Student: The target is a bacteriocin immunity protein from Enterococcus.
Target sequence: MEDKKEKLFDLIANAYNSKSYNNVEVKEGFLQDAKKIREDKPYPEIIISVYKHLSKLKAEERININEIKYLMEFIKEDYTKLSAKELRKYDIGHGAMSMPYIF
Starting nanobody, numbered sequentially along its chain: QVQLVESGGGLVQAGGSLRLSCAASGFNLLTAVIAWYRQAPGKEREWVAAIDWVDGKTRYADSVKGRFTISRDNAKNTVYLQMNSLKPEDTAVYYCNVGQYRYGRYIASYWGQGTQVTVSA

In silico complex, binder last:
């Protein structure tokens, strides 16, 4: 768990610092995701939040920007394994079924 | 290539205000604590204020509390030091410093070239 959070933080940092896109809202979201890791929030909460921010990028950004692709690849298996209960628990305030599938 | 660029120094009368800027490029800001230091002639360099980039927490030296405010602009990768109620004792070269840490462990630090602040009586 700690090793996964460490790796996730590095991937979030690469996505945040990337010069290949300029989306202030998404970059602010990644900053908040990094903060959740430093506050030792539950891993499901963090990857749901990362997914939310990734889903706000353009499809071409998710396909063509290496830092974004690597972050998506890292969380894909763990996000896909989340139960409906976990998704509902950590997606409060957004409507659980409003986010598109991005994988 | 990492780069720190300070600006905003100058001459001001006591009681006046200045805002210093430190633009950071090439750094991983998610692992950074950005700080201001100052060095008056004949004295050692002293810490003034710091901001943790990720959580935004700030700390100040006692000599500047209530007069100086450190802040950041996430979109511009820039840290500011707003200096109010300036005193002649605040006269110094002000340096921006980026300390790079990973889970609390020191990795590296980098210094700017400094900007002169002169407060006349």
């Amino acid at each position: 768990m700690e090793d996964k959070k460490e790796k996730l933080f590095d991937l979030i940092a690469n996505a945040y610092n990337s010069k290949s896109y300029n989306n202030v809202e998404v970059k602010e979201g990644f900053l908040q995701d990094a903060k959740k890791i430093r506050e030792d929030k539950p891993y499901p909460e963090i990857i749901i939040s990362v997914y939310k921010h990734l889903s706000k990028l353009k499809a071409e950004e998710r396909i063509n920007i290496n830092e974004i692709k690597y972050l998506m690849e890292f969380i894909k298996e763990d996000y896909t394994k989340l139960s409906a209960k976990e998704l509902r628990k950590y997606d409060i305030g957004h409507g659980a079924m409003s986010m598109p599938y991005i994988f | 290539q990492v780069q720190l660029v300070e600006s905003g120094g100058g001459l001001v009368q006591a009681g006046g205000s200045l805002r210093l800027s430190c633009a950071a490029s090439g750094f991983n800001l998610l692992t950074a604590v950005i700080a201001w230091y100052r060095q008056a002639p004949g004295k050692e360099r002293e810490w003034v204020a710091a901001i943790d980039w990720v959580d935004g927490k700030t700390r100040y030296a006692d000599s500047v509390k209530g007069r100086f405010t450190i802040s950041r602009d996430n979109a511009k990768n820039t840290v500011y030091l707003q200096m109010n109620s300036l005193k002649p004792e605040d006269t110094a070269v002000y340096y921006c410093n980026v300390g790079q840490y990973r889970y609390g462990r020191y990795i590296a630090s980098y210094w700017g070239q400094g900007t002169q602040v002169t407060v006349s009586a």

Tutor: Nothing here is measured in a lab: the structures are computed, and each effect is called from how a structure prediction model scores the interface.

Student: Start with F27G, in the first binding loop. What does Phe27 touch, and does removing its ring matter?

Tutor: The model can't place the starting nanobody reliably, so no contacts can be read for Phe27. The edit is predicted to be neutral, and the start remains the best design so far. Gly27 brings no trustworthy pose either, so the contacts can't say why.

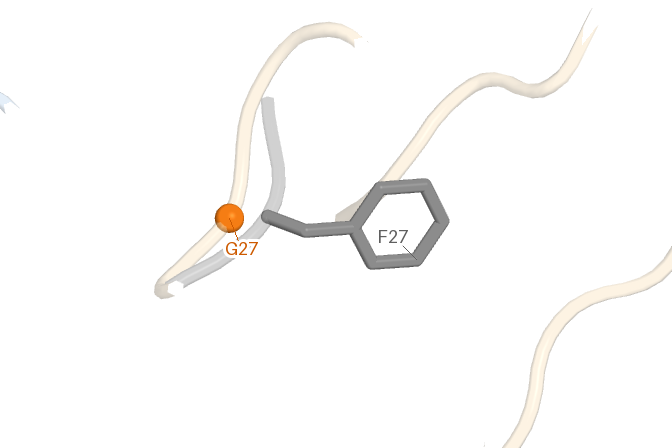
F27G, with the old side chain in gray and the new one in orange; no target residue is close enough to be drawn. Each close-up shows one of several predicted models, with close polar atoms joined by dashes; the description keeps to bonds found in a majority of the models.

Student: What about L30E in the same loop, putting a negative charge where a greasy side chain was?

Tutor: Leu30's contacts are equally unreadable. This mutant is less likely to bind, by the model, and is dropped. Its pose is still unreliable, but a charge may simply suit this spot less than a greasy group.

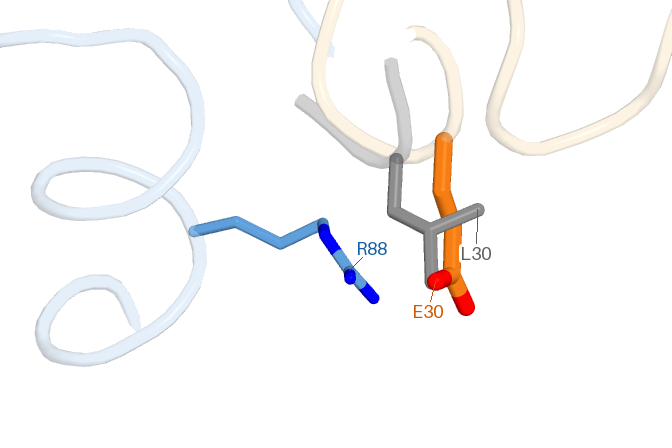
L30E, with the old binder laid onto the new pose and the target's Arg88 drawn.

Student: Then L30I, which stays greasy and only changes the branching?

Tutor: Again there is no dependable view of Leu30 to begin from. Predicted affinity decreases, and Leu30 stays. With Ile30 just as poorly placed, the contacts don't explain the drop.

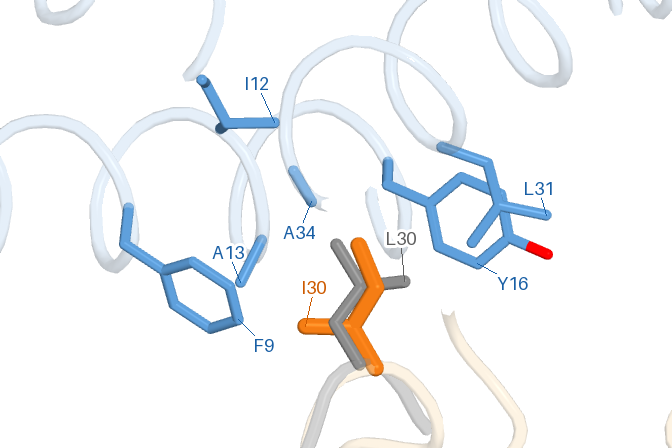
L30I, shown with the target's Phe9, Ile12, Ala13, Tyr16, Leu31 and Ala34.

Student: In the third loop, R102I swaps a positive side chain for a greasy one. What happens?

Tutor: Arg102's partners can't be read with confidence. The mutant is expected to be a weaker binder than the best design so far, so Arg102 stays. No reliable pose emerges, though losing the positive charge is a plausible cause.

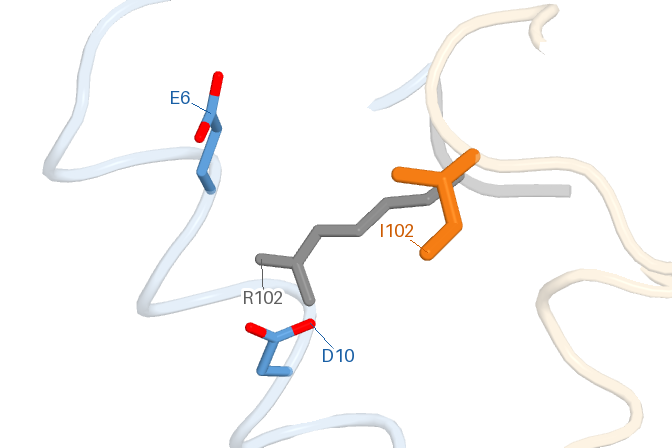
R102I, shown with the target's Glu6 and Asp10.

Student: And V54Q, in the second loop, trading a greasy side chain for a polar one?

Tutor: Val54 has no readable contacts yet. The edit is predicted to be deleterious and isn't kept. The pose remains uncertain; perhaps this position prefers a greasy group.

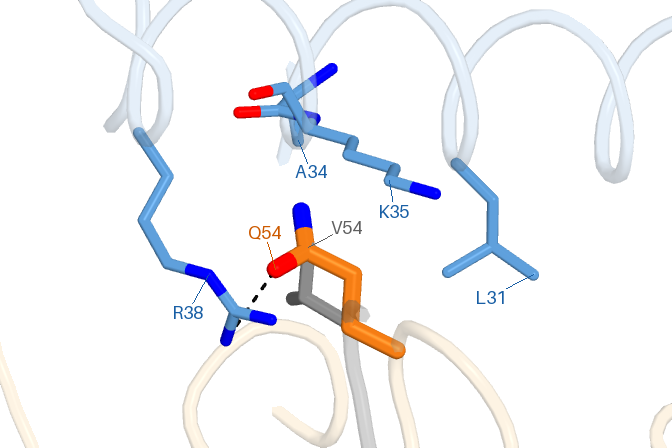
V54Q, shown with the target's Leu31, Ala34, Lys35 and Arg38.

Student: Back in the first loop, T31R replaces a small polar residue with a long, positive one. Does it help?

Tutor: Thr31 can't be assigned contacts either. Here predicted affinity increases, and T31R is carried forward. The model now commits to a pose: Arg31 forms salt bridges with the target's Glu6 and Asp10 and lies against its Phe9. Opposite charges meeting is the likely reason.

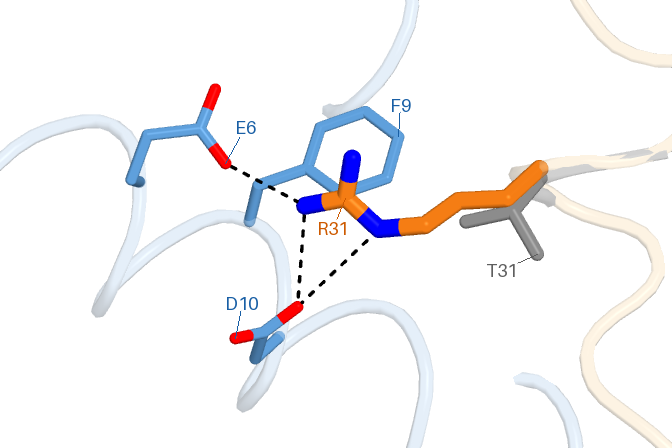
T31R, shown with the target's Glu6, Phe9 and Asp10.

Student: With Arg31 in place, try V54Q again. What does Val54 touch now?

Tutor: It rests against the target's Lys35 and Arg38. The mutant is predicted to be a far weaker binder, so Val54 stays. The reliable pose disappears with Gln54, which fits the idea that a polar side chain is a poor substitute for a greasy one here.

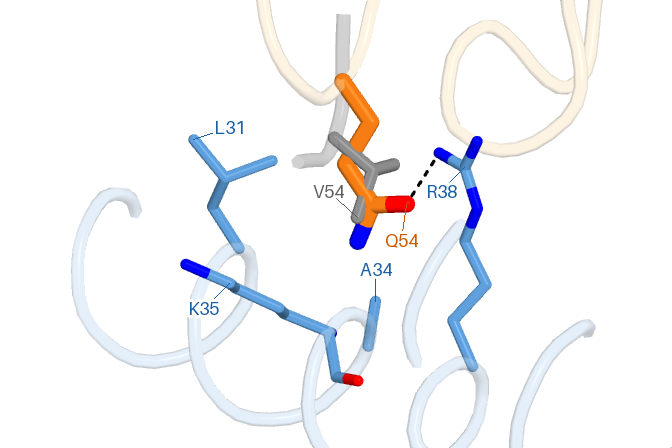
V54Q in the Arg31 design, shown with the target's Leu31, Ala34, Lys35 and Arg38.

Student: Now a pair: F27G + Y103F, the second edit in the third loop.

Tutor: Phe27 only grazes the target's Asn17, while Tyr103 sits against its Glu6. Together the edits are predicted to be neutral, and neither is kept. Gly27's backbone now hydrogen-bonds to Asn17, and Phe103 still sits against Glu6. Tyr103's hydroxyl makes no listed contact, so losing it may cost little.

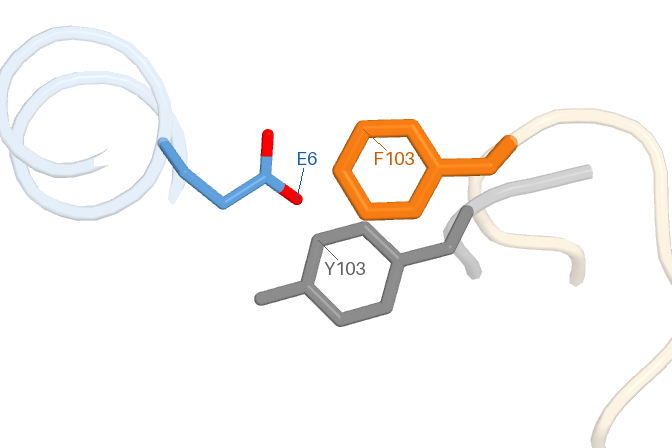
Y103F, from the mutant that also carries F27G, shown with the target's Glu6.

Student: If Gln54 is too polar, what does V54L do, greasy but slightly longer?

Tutor: Val54 is touching Lys35 and Arg38. This mutant is more likely to bind, by the model, and becomes the best design so far. Leu54 keeps both contacts and adds the target's Phe9, Leu31 and Ala34; the binder's Leu30 also meets Leu31. Asn28 loses a hydrogen bond to Asn17, but the extra greasy contact probably outweighs it.

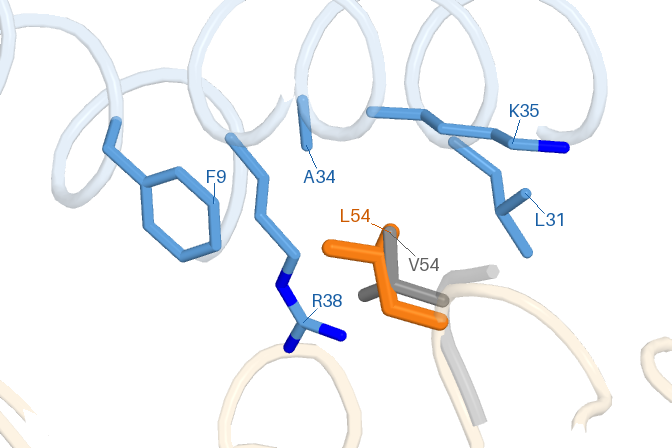
V54L, shown with the target's Phe9, Leu31, Ala34, Lys35 and Arg38.

Student: Arg31 has its salt bridges to Glu6 and Asp10 and its contact with Phe9. What if R31W puts a large aromatic there?

Tutor: Predicted affinity falls, so Arg31 stays. Trp31 keeps Phe9 but gives up both salt bridges. New hydrogen bonds appear, from Asn28 and Leu29's backbone to Asn17 and from Tyr103 to Glu6's backbone, yet they don't rescue the mutant. Trp's bulk may fit poorly here.

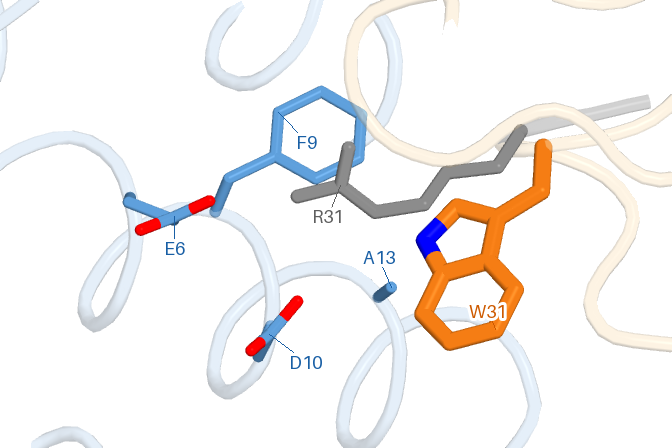
R31W, shown with the target's Glu6, Phe9, Asp10 and Ala13.

Student: Does F27G behave differently now that Leu54 is present?

Tutor: Phe27 still just grazes Asn17. This time the edit is predicted to be beneficial, and it is kept. Gly27's backbone bonds to Asn17, and the binder's Asn74, in the framework, now packs against and hydrogen-bonds to the target's Tyr16. The backbone bond also appears in the earlier neutral pair, so it can't be the whole story; losing the bulky ring may let neighboring parts settle better.

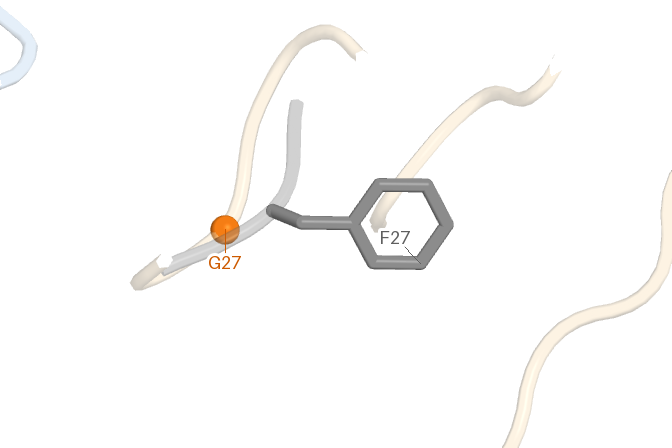
F27G in the Leu54 design; no target residue is close enough to be drawn.

Student: Take Y103F alone, then. Tyr103 lies against Glu6; does its hydroxyl matter?

Tutor: Apparently not: the mutant scores level with the best design so far, which keeps Tyr103. Phe103 makes the same contact with Glu6, in line with a hydroxyl that does little.

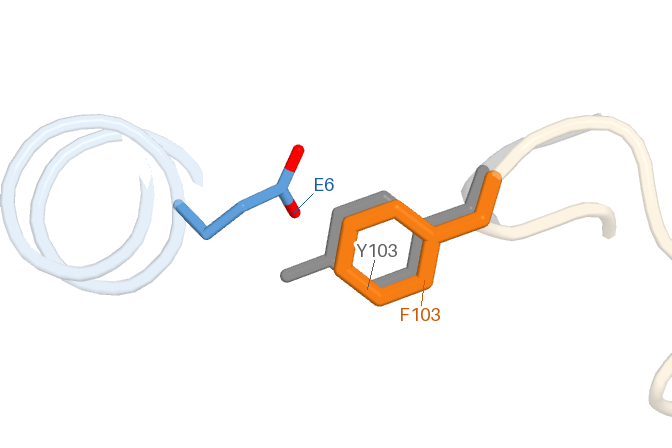
Y103F alone, shown with the target's Glu6.

Student: And L29F + Y103F? What does Leu29 do?

Tutor: Leu29 lightly brushes the target's Tyr16 and Asn17, and Tyr103 is against Glu6. The pair is predicted to be deleterious and is set aside. Phe29 brushes only Asn17, Phe103 keeps Glu6, and Asn74 loses its contacts with Tyr16. Since Y103F alone is neutral in this same design, L29F is the likelier culprit, perhaps because the larger ring disturbs its surroundings.

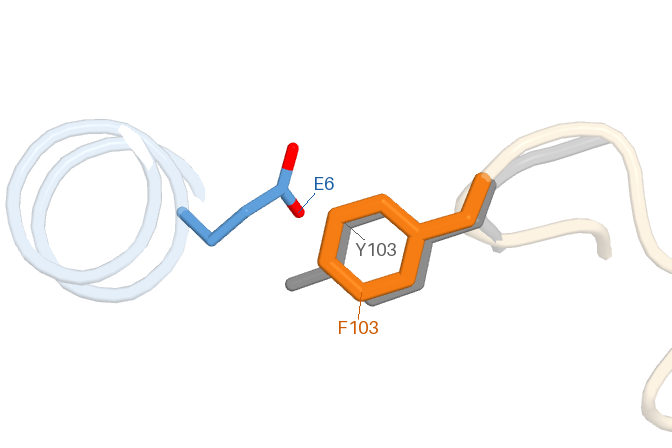
Y103F, from the mutant that also carries L29F, shown with the target's Glu6.

Student: What about G27T + N28Y, both in the first loop?

Tutor: Gly27's backbone bonds to Asn17, and Asn28 has faint contacts with Phe9, Asp10, Ala13 and Asn17. The double mutant is expected to be a weaker binder, so both residues stay as they were. Thr27 keeps the backbone bond, and Tyr28 packs against and hydrogen-bonds to the target's Asn14, but Asn74 lets go of Tyr16. Added bulk may be the trouble, though the two edits can't be separated.

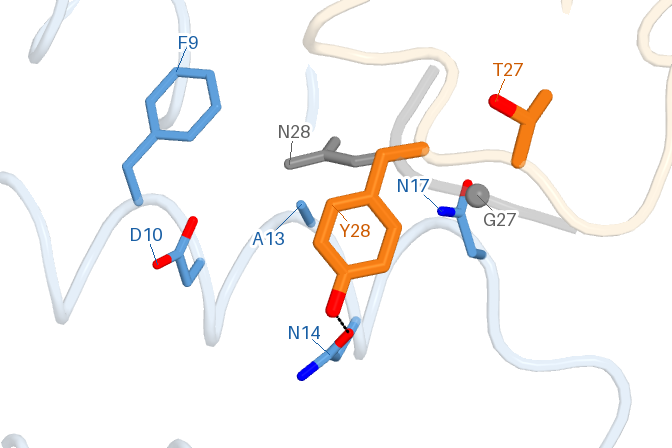
G27T + N28Y, shown with the target's Phe9, Asp10, Ala13, Asn14 and Asn17.

Student: Now R31I + Y103F. That gives up Arg31's salt bridges with Glu6 and Asp10, doesn't it?

Tutor: It does, while Tyr103 starts with Glu6 alone. Even so, predicted affinity increases, and both edits are carried forward. Ile31 keeps Phe9, and Phe103 now reaches the target's Met1, Glu6, Phe9 and Ile37. Asn28 regains its bond to Asn17 as Gly27 loses its own. Broader greasy contact plausibly makes up for the lost charge pairing. Y103F alone is neutral, so the gain needs Ile31, but whether it also needs Phe103 is untested.

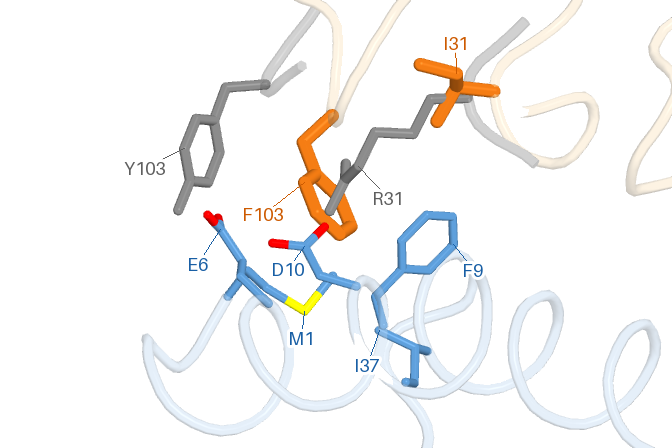
R31I + Y103F, shown with the target's Met1, Glu6, Phe9, Asp10 and Ile37.

Student: L30I deserves another look, since Leu30 now nestles among Phe9, Ala13, Tyr16 and Leu31.

Tutor: The model sees practically no difference, and Leu30 stays. Ile30 keeps all four contacts and adds Ala34. The two side chains are equally greasy and similar in size, which may be why they trade evenly here.

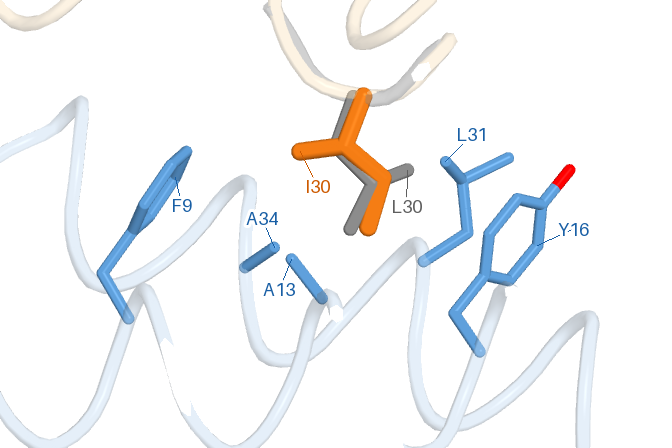
L30I in the Ile31 and Phe103 design, shown with the target's Phe9, Ala13, Tyr16, Leu31 and Ala34.

Student: And L30F + F103Y, a bigger ring at 30 and the hydroxyl back at 103?

Tutor: Leu30 has those same four contacts, and Phe103 has Met1, Glu6, Phe9 and Ile37. The mutant is predicted to be much less likely to bind, and neither edit is kept. Phe30 touches everything Leu30 did, plus Ile12 and Ala34, but Tyr103 is left with Glu6 only. Asn28's bond to Asn17 and Arg102's salt bridge to Glu6 also go. A crowded ring at 30 or the lost greasy contact at 103 could be responsible; nothing separates them.

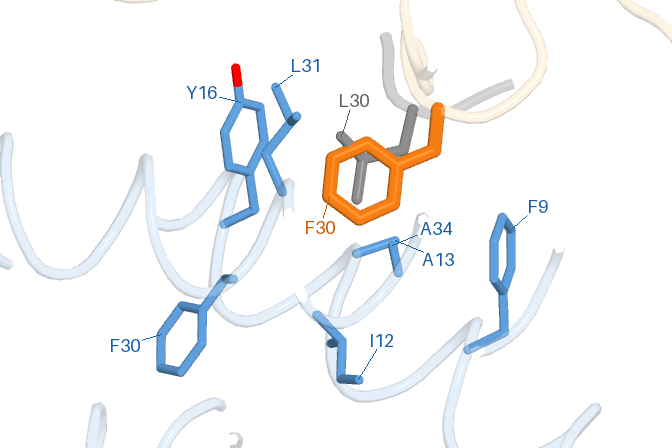
L30F, from the mutant that also carries F103Y, shown with the target's Phe9, Ile12, Ala13, Tyr16, Phe30, Leu31 and Ala34.

Student: So which design comes out on top?

Tutor: The one carrying F27G + T31I + V54L + Y103F relative to the start. It is predicted to be a far stronger binder than the starting nanobody, with a confident pose.
Final sequence: QVQLVESGGGLVQAGGSLRLSCAASGGNLLIAVIAWYRQAPGKEREWVAAIDWLDGKTRYADSVKGRFTISRDNAKNTVYLQMNSLKPEDTAVYYCNVGQYRFGRYIASYWGQGTQVTVSA

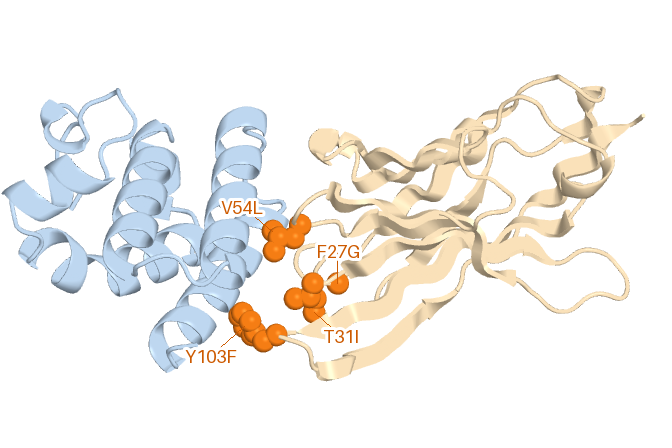
The whole final complex, with the target in pale blue, the binder in pale orange and the side chains that differ from the start as orange spheres.

Student: What does this target want from a binder?

Tutor: The predictions favor a greasy center with charges matched around it. At 54, Leu beats Val, and Gln fails twice; Leu54 covers the target's Leu31 and Ala34 and lies along Lys35 and Arg38. At 30, keep a greasy, mid-sized side chain for Phe9, Ala13, Tyr16 and Leu31: Glu does worse, Ile is worse at first but later equal, and Phe is doubtful because it is tested only alongside F103Y.

At 31, Arg improves on Thr by pairing with Glu6 and Asp10, yet Ile does better still when Phe103 joins it, while Trp does worse. At 103, Phe matches Tyr alone and reaches Met1 and Ile37 beside Ile31.

Around that center, keep Arg102, which bridges to Glu6 and Asp10 and whose swap to Ile is predicted to hurt. The binder's Asp52 and Asp55 form salt bridges with Arg38, so acids make sense there, though neither is tested. Gly suits 27 once Leu54 is present. Avoid polar groups at 54, a charge like Glu's at 30, and probably extra bulk at 29.